# Mutations in a minibinder against a Lachnospira eligens nucleotidyltransferase domain protein

The target is a protein from Lachnospira eligens that contains a polymerase beta nucleotidyltransferase domain.

Target sequence, possibly a single domain: MSADKGAILNMKYNLPDRILREIVSFAKEHSITKIILFGSRARGTNTERSDIDIAVYGGDFDGFYWDVKEKTHSLLMFDIVQADVSISDELKEEIEKDGVVIYEKA

Starting binder, with 73 residues and four helices: VPPSPRVRRRIRRRARNNRALRRLARRLPSEAEVQAFIRRRLRRARRRGQTRRVREEALILRLIWRERQAAAQ

In silico complex, binder last:
Amino acid sequence: MSADKGAILNMKYNLPDRILREIVSFAKEHSITKIILFGSRARGTNTERSDIDIAVYGGDFDGFYWDVKEKTHSLLMFDIVQADVSISDELKEEIEKDGVVIYEKA
Amino acid sequence: VPPSPRVRRRIRRRARNNRALRRLARRLPSEAEVQAFIRRRLRRARRRGQTRRVREEALILRLIWRERQAAAQ
Repeated sequence: MSADKGAILNMKYNLPDRILREIVSFAKEHSITKIILFGSRARGTNTERSDIDIAVYGGDFDGFYWDVKEKTHSLLMFDIVQADVSISDELKEEIEKDGVVIYEKA
Repeated sequence: VPPSPRVRRRIRRRARNNRALRRLARRLPSEAEVQAFIRRRLRRARRRGQTRRVREEALILRLIWRERQAAAQ
């Protein structure tokens, strides 16, 4: 997706710029098609220490998952869900209601 | 069901590499707090319908925390 999406998301959802750049880089490397921010940060009810909840579509999910967990320079924890396979109806509804697309492959 | 030898090897490898869980383990003062953190994460994963990787992370965190305790005098 376009490079300007990262800068907008940093300002609006308080996602540290370095972390967002790393996520996008891993997404491209693993052919991820879409990433949606959800949870308290997407709703605007987060604290500074809240987890970063992302739903991830397509590509090599396991490669992306462990790259984020092992290689990001974040002090915050990520909750990463594989959204293009089975997820609960509750999670589907949460993503549909509150979700914010933070990466989408062109 | 106990993890297989292949899974145990993967857990050890990931424990060496997982920066986030290594940082977290430094801040957890007791086994009780490690278990509380794991329990909270597993409850969330169950509600979301995907527990496999979070169970693996729990094993990783327990291993990291035990290694830190063994190294402490």

The target site includes a helical face where aromatic Phe61, Tyr65 and Trp66 lie among charged Asp62, Lys69 and Glu70. It also takes in a loop bearing Leu75 and Met77, the acidic Asp51, Asp53 and Asp79, and a stretch from Gln82 to Leu91.

Every structure and outcome here is computed, and none is measured. Each mutant is made from the running best binder, initially the starting design.

## Arg48 to Ile, Gln50 to Met, Arg53 to Val

Binder Arg48, in helix 3, forms salt bridges with target Asp53 and Asp79. Gln50, in the following loop, hydrogen-bonds to the target backbone at Gln82 and Ser86, and Arg53, in helix 4, pairs with target Asp62. Predicted binding is reduced. The binder shifts, bringing Ile48 and Met50 against target Leu75 and leaving Val53 without a steady partner. The lost polar contacts probably helped position it.

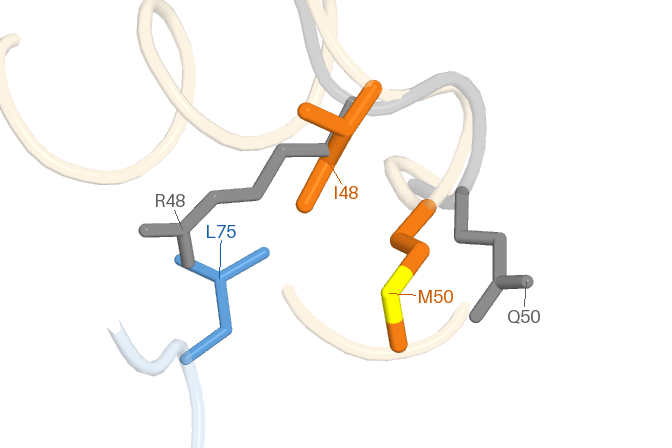
Arg48 to Ile and Gln50 to Met near target Leu75, with the old binder overlaid on the new pose, old side chains gray, new ones orange and the target blue. In every panel, a dashed line is a polar contact in that particular model; the text counts only contacts that most of the models share.

## Arg53 to His

Besides pairing with target Asp62, binder Arg53 rests against target Phe61 and Tyr65 and hydrogen-bonds to Gln82. Histidine is predicted to stabilize the complex and is carried forward. It hydrogen-bonds to Asp62 and touches Phe61, Tyr65 and now Trp66, suggesting that a compact polar ring suits this aromatic patch.

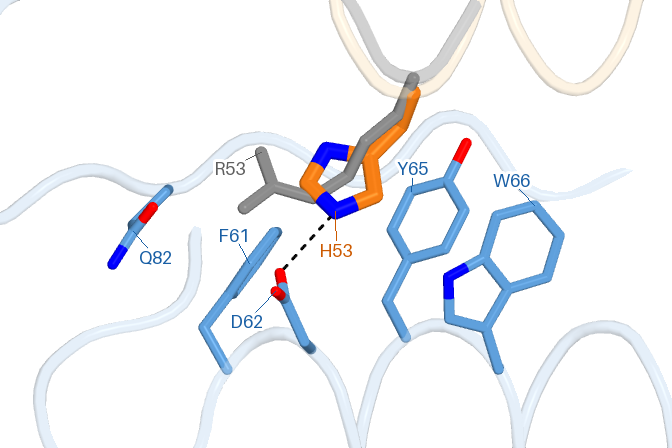
Arg53 to His among target Phe61, Asp62, Tyr65, Trp66 and Gln82.

## Arg19 to Trp, Arg48 to Lys

Binder Arg19, in helix 2, hydrogen-bonds to target His73, while Arg48 bridges target Asp53 and Asp79. The mutant ranks lower. Tryptophan leans on His73 without the hydrogen bond, and lysine keeps only the Asp79 salt bridge. Either loss could be responsible.

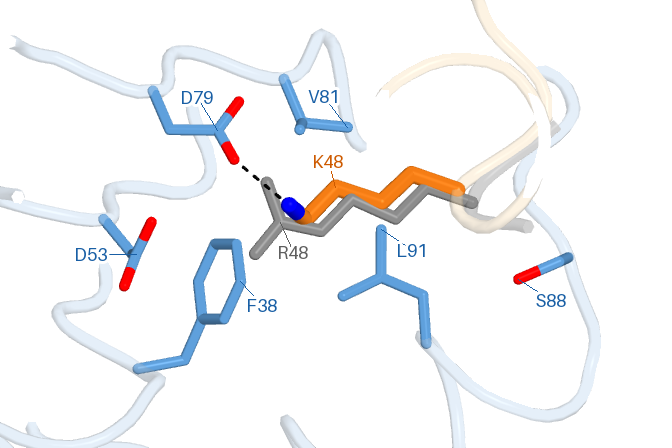
Arg48 to Lys with target Phe38, Asp53, Asp79 and Leu91.

## Arg23 to His, Phe37 to Tyr

Binder Arg23, in helix 2, lies against target Leu75; Phe37, in helix 3, has no consistent target contact. Predicted affinity rises, and both mutations are kept. His23 still meets target Leu75, and Tyr37 grazes target Met77. These small changes do not explain the gain.

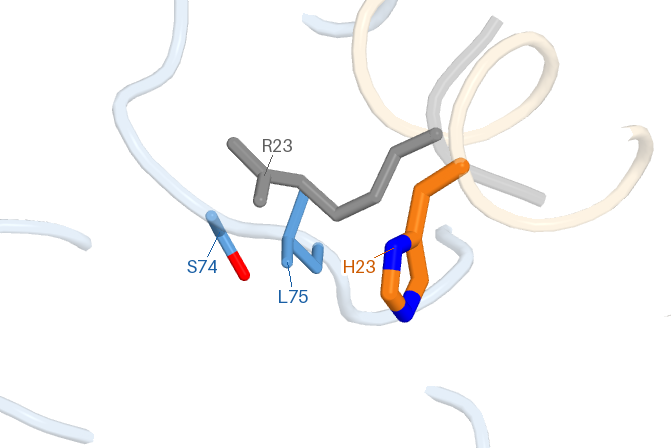
Arg23 to His beside target Ser74 and Leu75.

## Arg14 to Tyr, Arg47 to Ala, Glu57 to Asp

Binder Arg14, in helix 1, touches target Trp66 and pairs with Glu70. Arg47, in helix 3, bonds through its backbone to target Ser88. Glu57, in helix 4, hydrogen-bonds to target Tyr65, touches Trp66 and pairs with Lys69. Predicted affinity falls sharply. Tyr14 cannot form the salt bridge, while Ala47 retains the backbone bond. Asp57 holds only target Lys69, perhaps being too short to reach Tyr65.

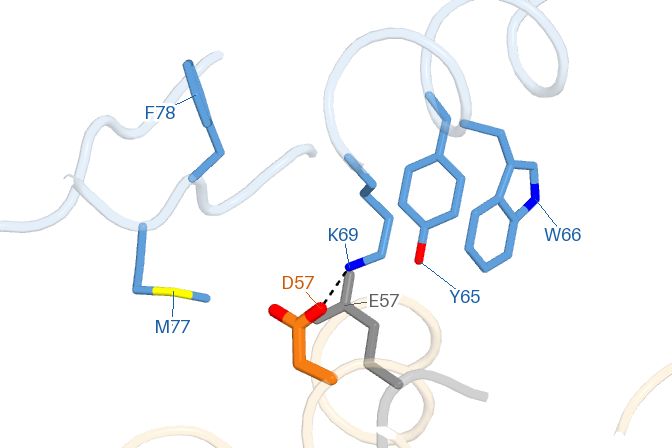
Glu57 to Asp facing target Tyr65, Trp66 and Lys69.

## Arg41 to Trp, Arg44 to Glu, Arg48 to Lys

These arginines of binder helix 3 all pair with target Asp79; Arg44 also reaches target Asp51, and Arg48 target Asp53. The mutations are predicted to destabilize the complex. Trp41 meets target Met77, Glu44 disengages, and Lys48 again misses target Asp53. Removing positive charge opposite an acidic cluster is a likely cause.

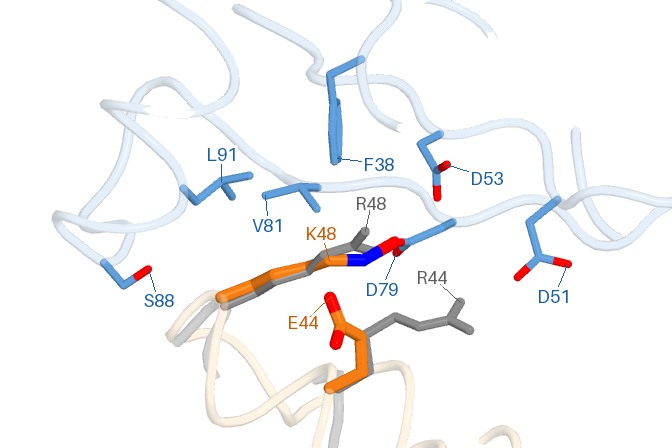
Arg48 to Lys and Arg44 to Glu near target Asp51, Asp53 and Asp79.

## Asn18 to Tyr, Gln50 to Thr

Binder Asn18, in the loop after helix 1, brushes target Lys69, while Gln50 bonds to the target backbone. The mutant ranks far lower. Tyr18 finds no steady partner, and Thr50 trades the hydrogen bonds for contact with target Ile87. Binder Arg14 also loses target Trp66 and Glu70, so the cost may arise in both regions.

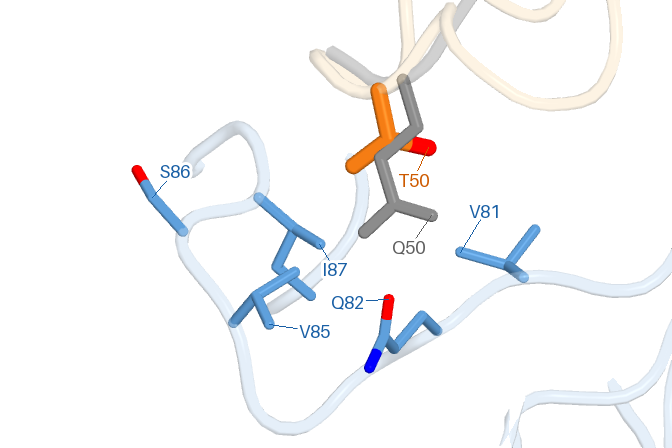
Gln50 to Thr with target Gln82, Ser86 and Ile87.

## Arg14 to Leu, Asn18 to Leu, Glu57 to His

Binder Arg14 and Glu57 pair with target Glu70 and Lys69 respectively, and Asn18 skims that lysine. Predicted binding is greatly reduced. Leu14 and His57 still touch the target helix, while Leu18 makes no lasting contact. The loss of both salt bridges plausibly contributes.

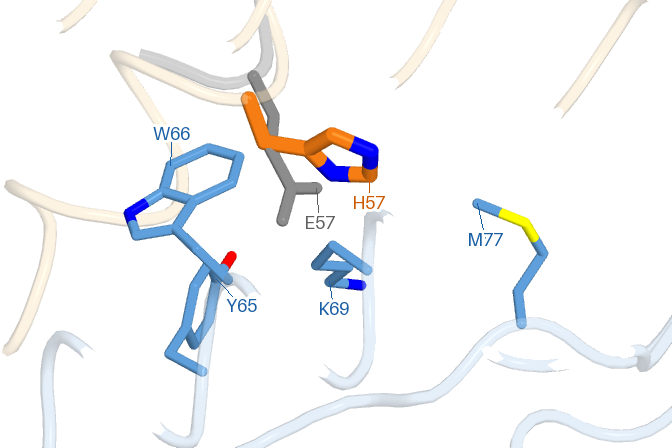
Glu57 to His beside target Tyr65, Trp66 and Lys69.

## Glu57 to Leu

The carboxylate of binder Glu57 engages target Tyr65 and Lys69. With this mutation alone, predicted affinity falls steeply. The binder can no longer be placed reliably, so its new contacts are unknown. Leucine has similar bulk but no charge or hydrogen-bonding group, which suggests that the carboxylate anchors the interface.

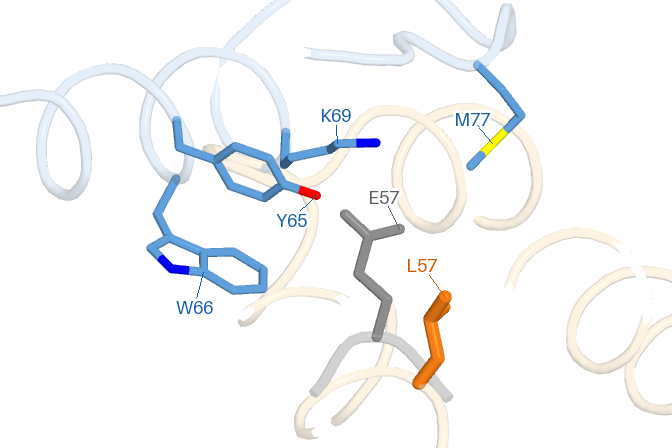
Glu57 to Leu, overlaid on the earlier pose, with target Tyr65, Trp66 and Lys69.

## Arg44 to Asn

From helix 3, binder Arg44 bridges target Asp51 and Asp79. Predicted binding is reduced. Asparagine holds neither, presumably because it is shorter and uncharged.

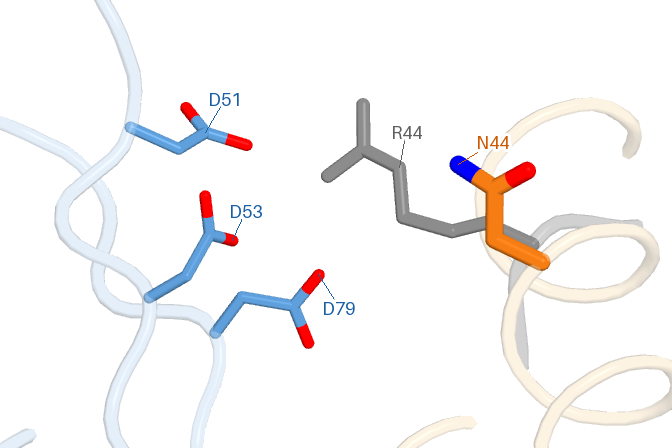
Arg44 to Asn opposite target Asp51, Asp53 and Asp79.

## Leu21 to Pro, Arg47 to Lys

Binder Leu21, in helix 2, rests on target Met77, and the Arg47 backbone bonds to target Ser88. The pair is predicted to destabilize the complex severely. The binder moves, Pro21 loses contact, and Lys47 only grazes target Ser88 and Glu90. Proline lacks a backbone amide hydrogen and may distort helix 2.

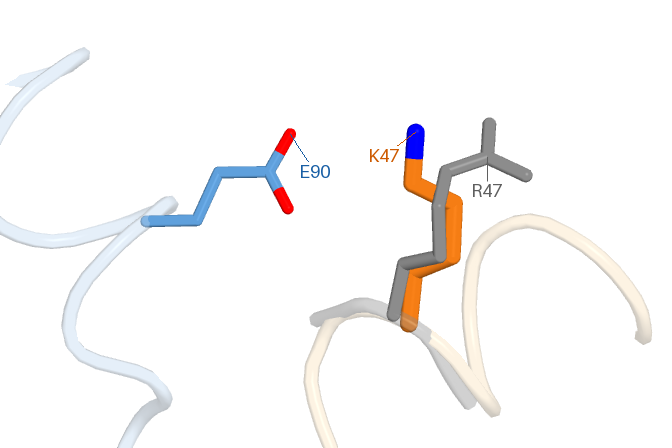
Arg47 to Lys near target Glu90.

## Asn18 to Tyr, Glu56 to Ile, Arg68 to Gln

Binder Asn18 lightly touches target Lys69. In binder helix 4, Glu56 lies on target Trp66 and Arg68 has no steady partner. Predicted binding is improved, and this mutant becomes the running best. Tyr18 hydrogen-bonds to target Lys69 and nestles against it and Met77, Ile56 offers target Trp66 a nonpolar surface, and Gln68 stays unengaged. Binder Arg13 and Asn17 gain polar bonds to target Glu70.

Better packing is a plausible reason, but no mutation is isolated. Tyr18 made no such contacts alongside Thr50, so its role appears to depend on context.

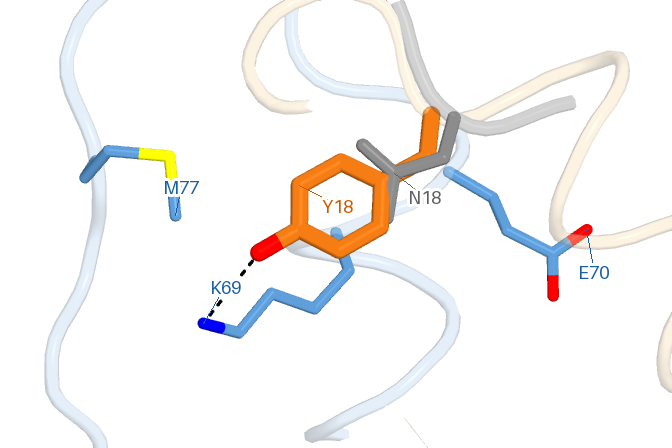
Asn18 to Tyr with target Lys69, Glu70 and Met77.

## Arg14 to Leu, Tyr18 to Gln, Arg19 to Thr

Binder Arg14 pairs with target Glu70, Tyr18 engages target Lys69 and Met77, and Arg19 now bonds to the backbone of target Thr72. The mutant ranks lower. Leu14 touches target Trp66, Gln18 meets target Lys69, and Thr19 brushes target Leu75. None keeps its predecessor's polar bond, which may explain the decline.

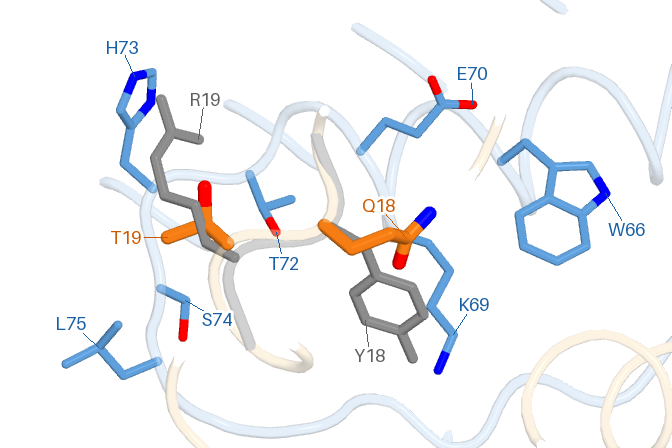
Tyr18 to Gln and Arg19 to Thr near target Lys69, Thr72 and Leu75.

## Arg52 to Asn

Binder Arg52, in helix 4, forms a salt bridge with target Asp62. Predicted binding is essentially unchanged, and the running best keeps arginine. Asn52 loses the bridge, which may matter little because binder His53 also engages that aspartate.

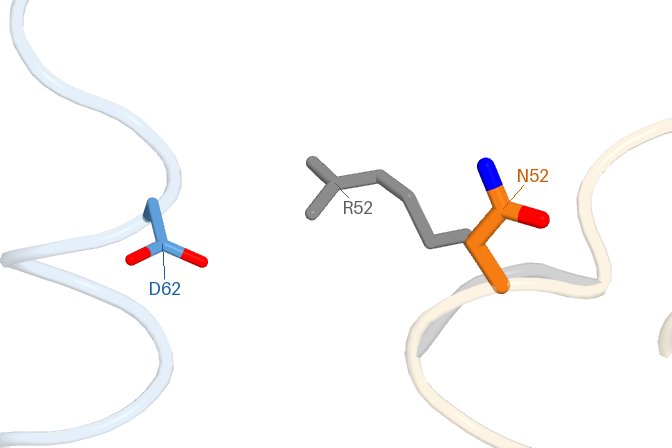
Arg52 to Asn beside target Asp62.

## Arg14 to Lys, Leu21 to Tyr, Arg44 to Leu

Binder Arg14 contacts target Trp66 and Glu70, Leu21 now just reaches target Met77, and Arg44 bridges target Asp51 and Asp79. The mutant ranks much lower. No dependable arrangement of the complex emerges, so contacts cannot apportion the loss.

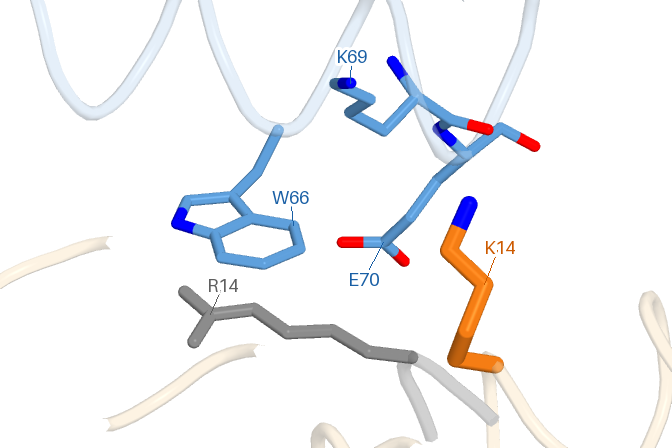
Arg14 to Lys with target Trp66, Lys69 and Glu70.

## Leu21 to Trp

Binder Leu21 makes glancing contact with target Met77. Predicted affinity falls markedly. Tryptophan settles against Met77, but binder Arg13 and Asn17 lose their bonds to target Glu70, as does Tyr18 to target Lys69. The bulky ring probably displaces its neighbors.

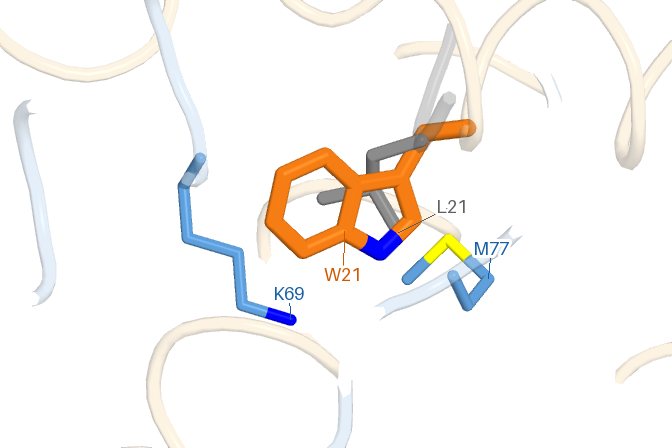
Leu21 to Trp near target Lys69 and Met77.

## Arg13 to Lys, Ala20 to Val, Arg41 to Phe

Binder Arg13, in helix 1, pairs with target Glu70, and Ala20, in helix 2, touches target Leu75. Arg41 pairs with target Asp79 but sits near the like-charged Lys69. Predicted binding is strongly reduced. Lys13 keeps its bridge, Phe41 disengages, and Val20 adds contact with target Met77 while binder Tyr18 loses it. Crowding there or the missing Asp79 bridge could be the cause.

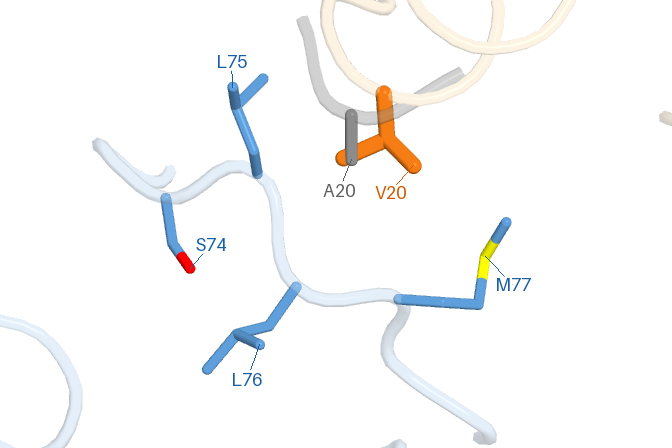
Ala20 to Val along the target loop from Ser74 to Met77.

## The final design

The best design overall carries Asn18 to Tyr, Arg23 to His, Phe37 to Tyr, Arg53 to His, Glu56 to Ile and Arg68 to Gln. It ranks far higher than the start, and its interface is predicted with confidence.

Final sequence: VPPSPRVRRRIRRRARNYRALRHLARRLPSEAEVQAYIRRRLRRARRRGQTRHVRIEALILRLIWREQQAAAQ

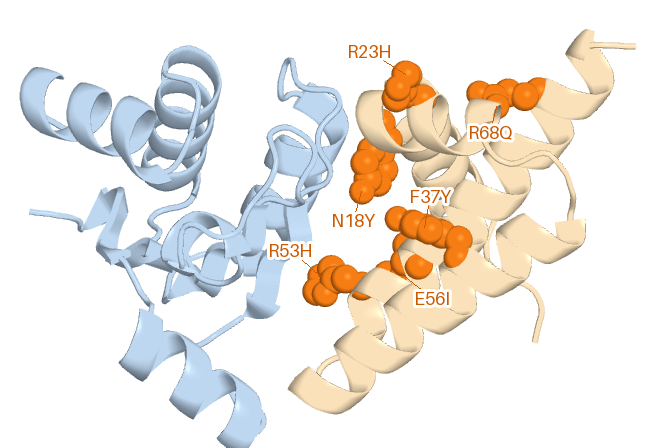
The final complex, with the target pale blue, the binder pale orange and the mutated side chains as orange spheres.

## What this target wants from a binder

Against the target helix, the predictions favor glutamate at binder position 57, reaching target Tyr65 and Lys69, and histidine at binder position 53, among the aromatic rings. Opposite the acidic cluster they favor a long positive side chain, binder Arg44. Single mutations support all three.

Combined mutations give less direct support to binder Arg14 for target Glu70, binder Arg41 and Arg48 for the aspartates, and binder Gln50 for the target backbone. The same holds for binder Tyr18 and Ile56 as packing partners.

The predictions disfavor leucine in place of binder Glu57, stripping positive charge from the contact face of helix 3, and tryptophan, and probably proline, at binder position 21. The Arg52 salt bridge appears dispensable, but elsewhere added nonpolar contact is generally favored only when the main polar bonds survive.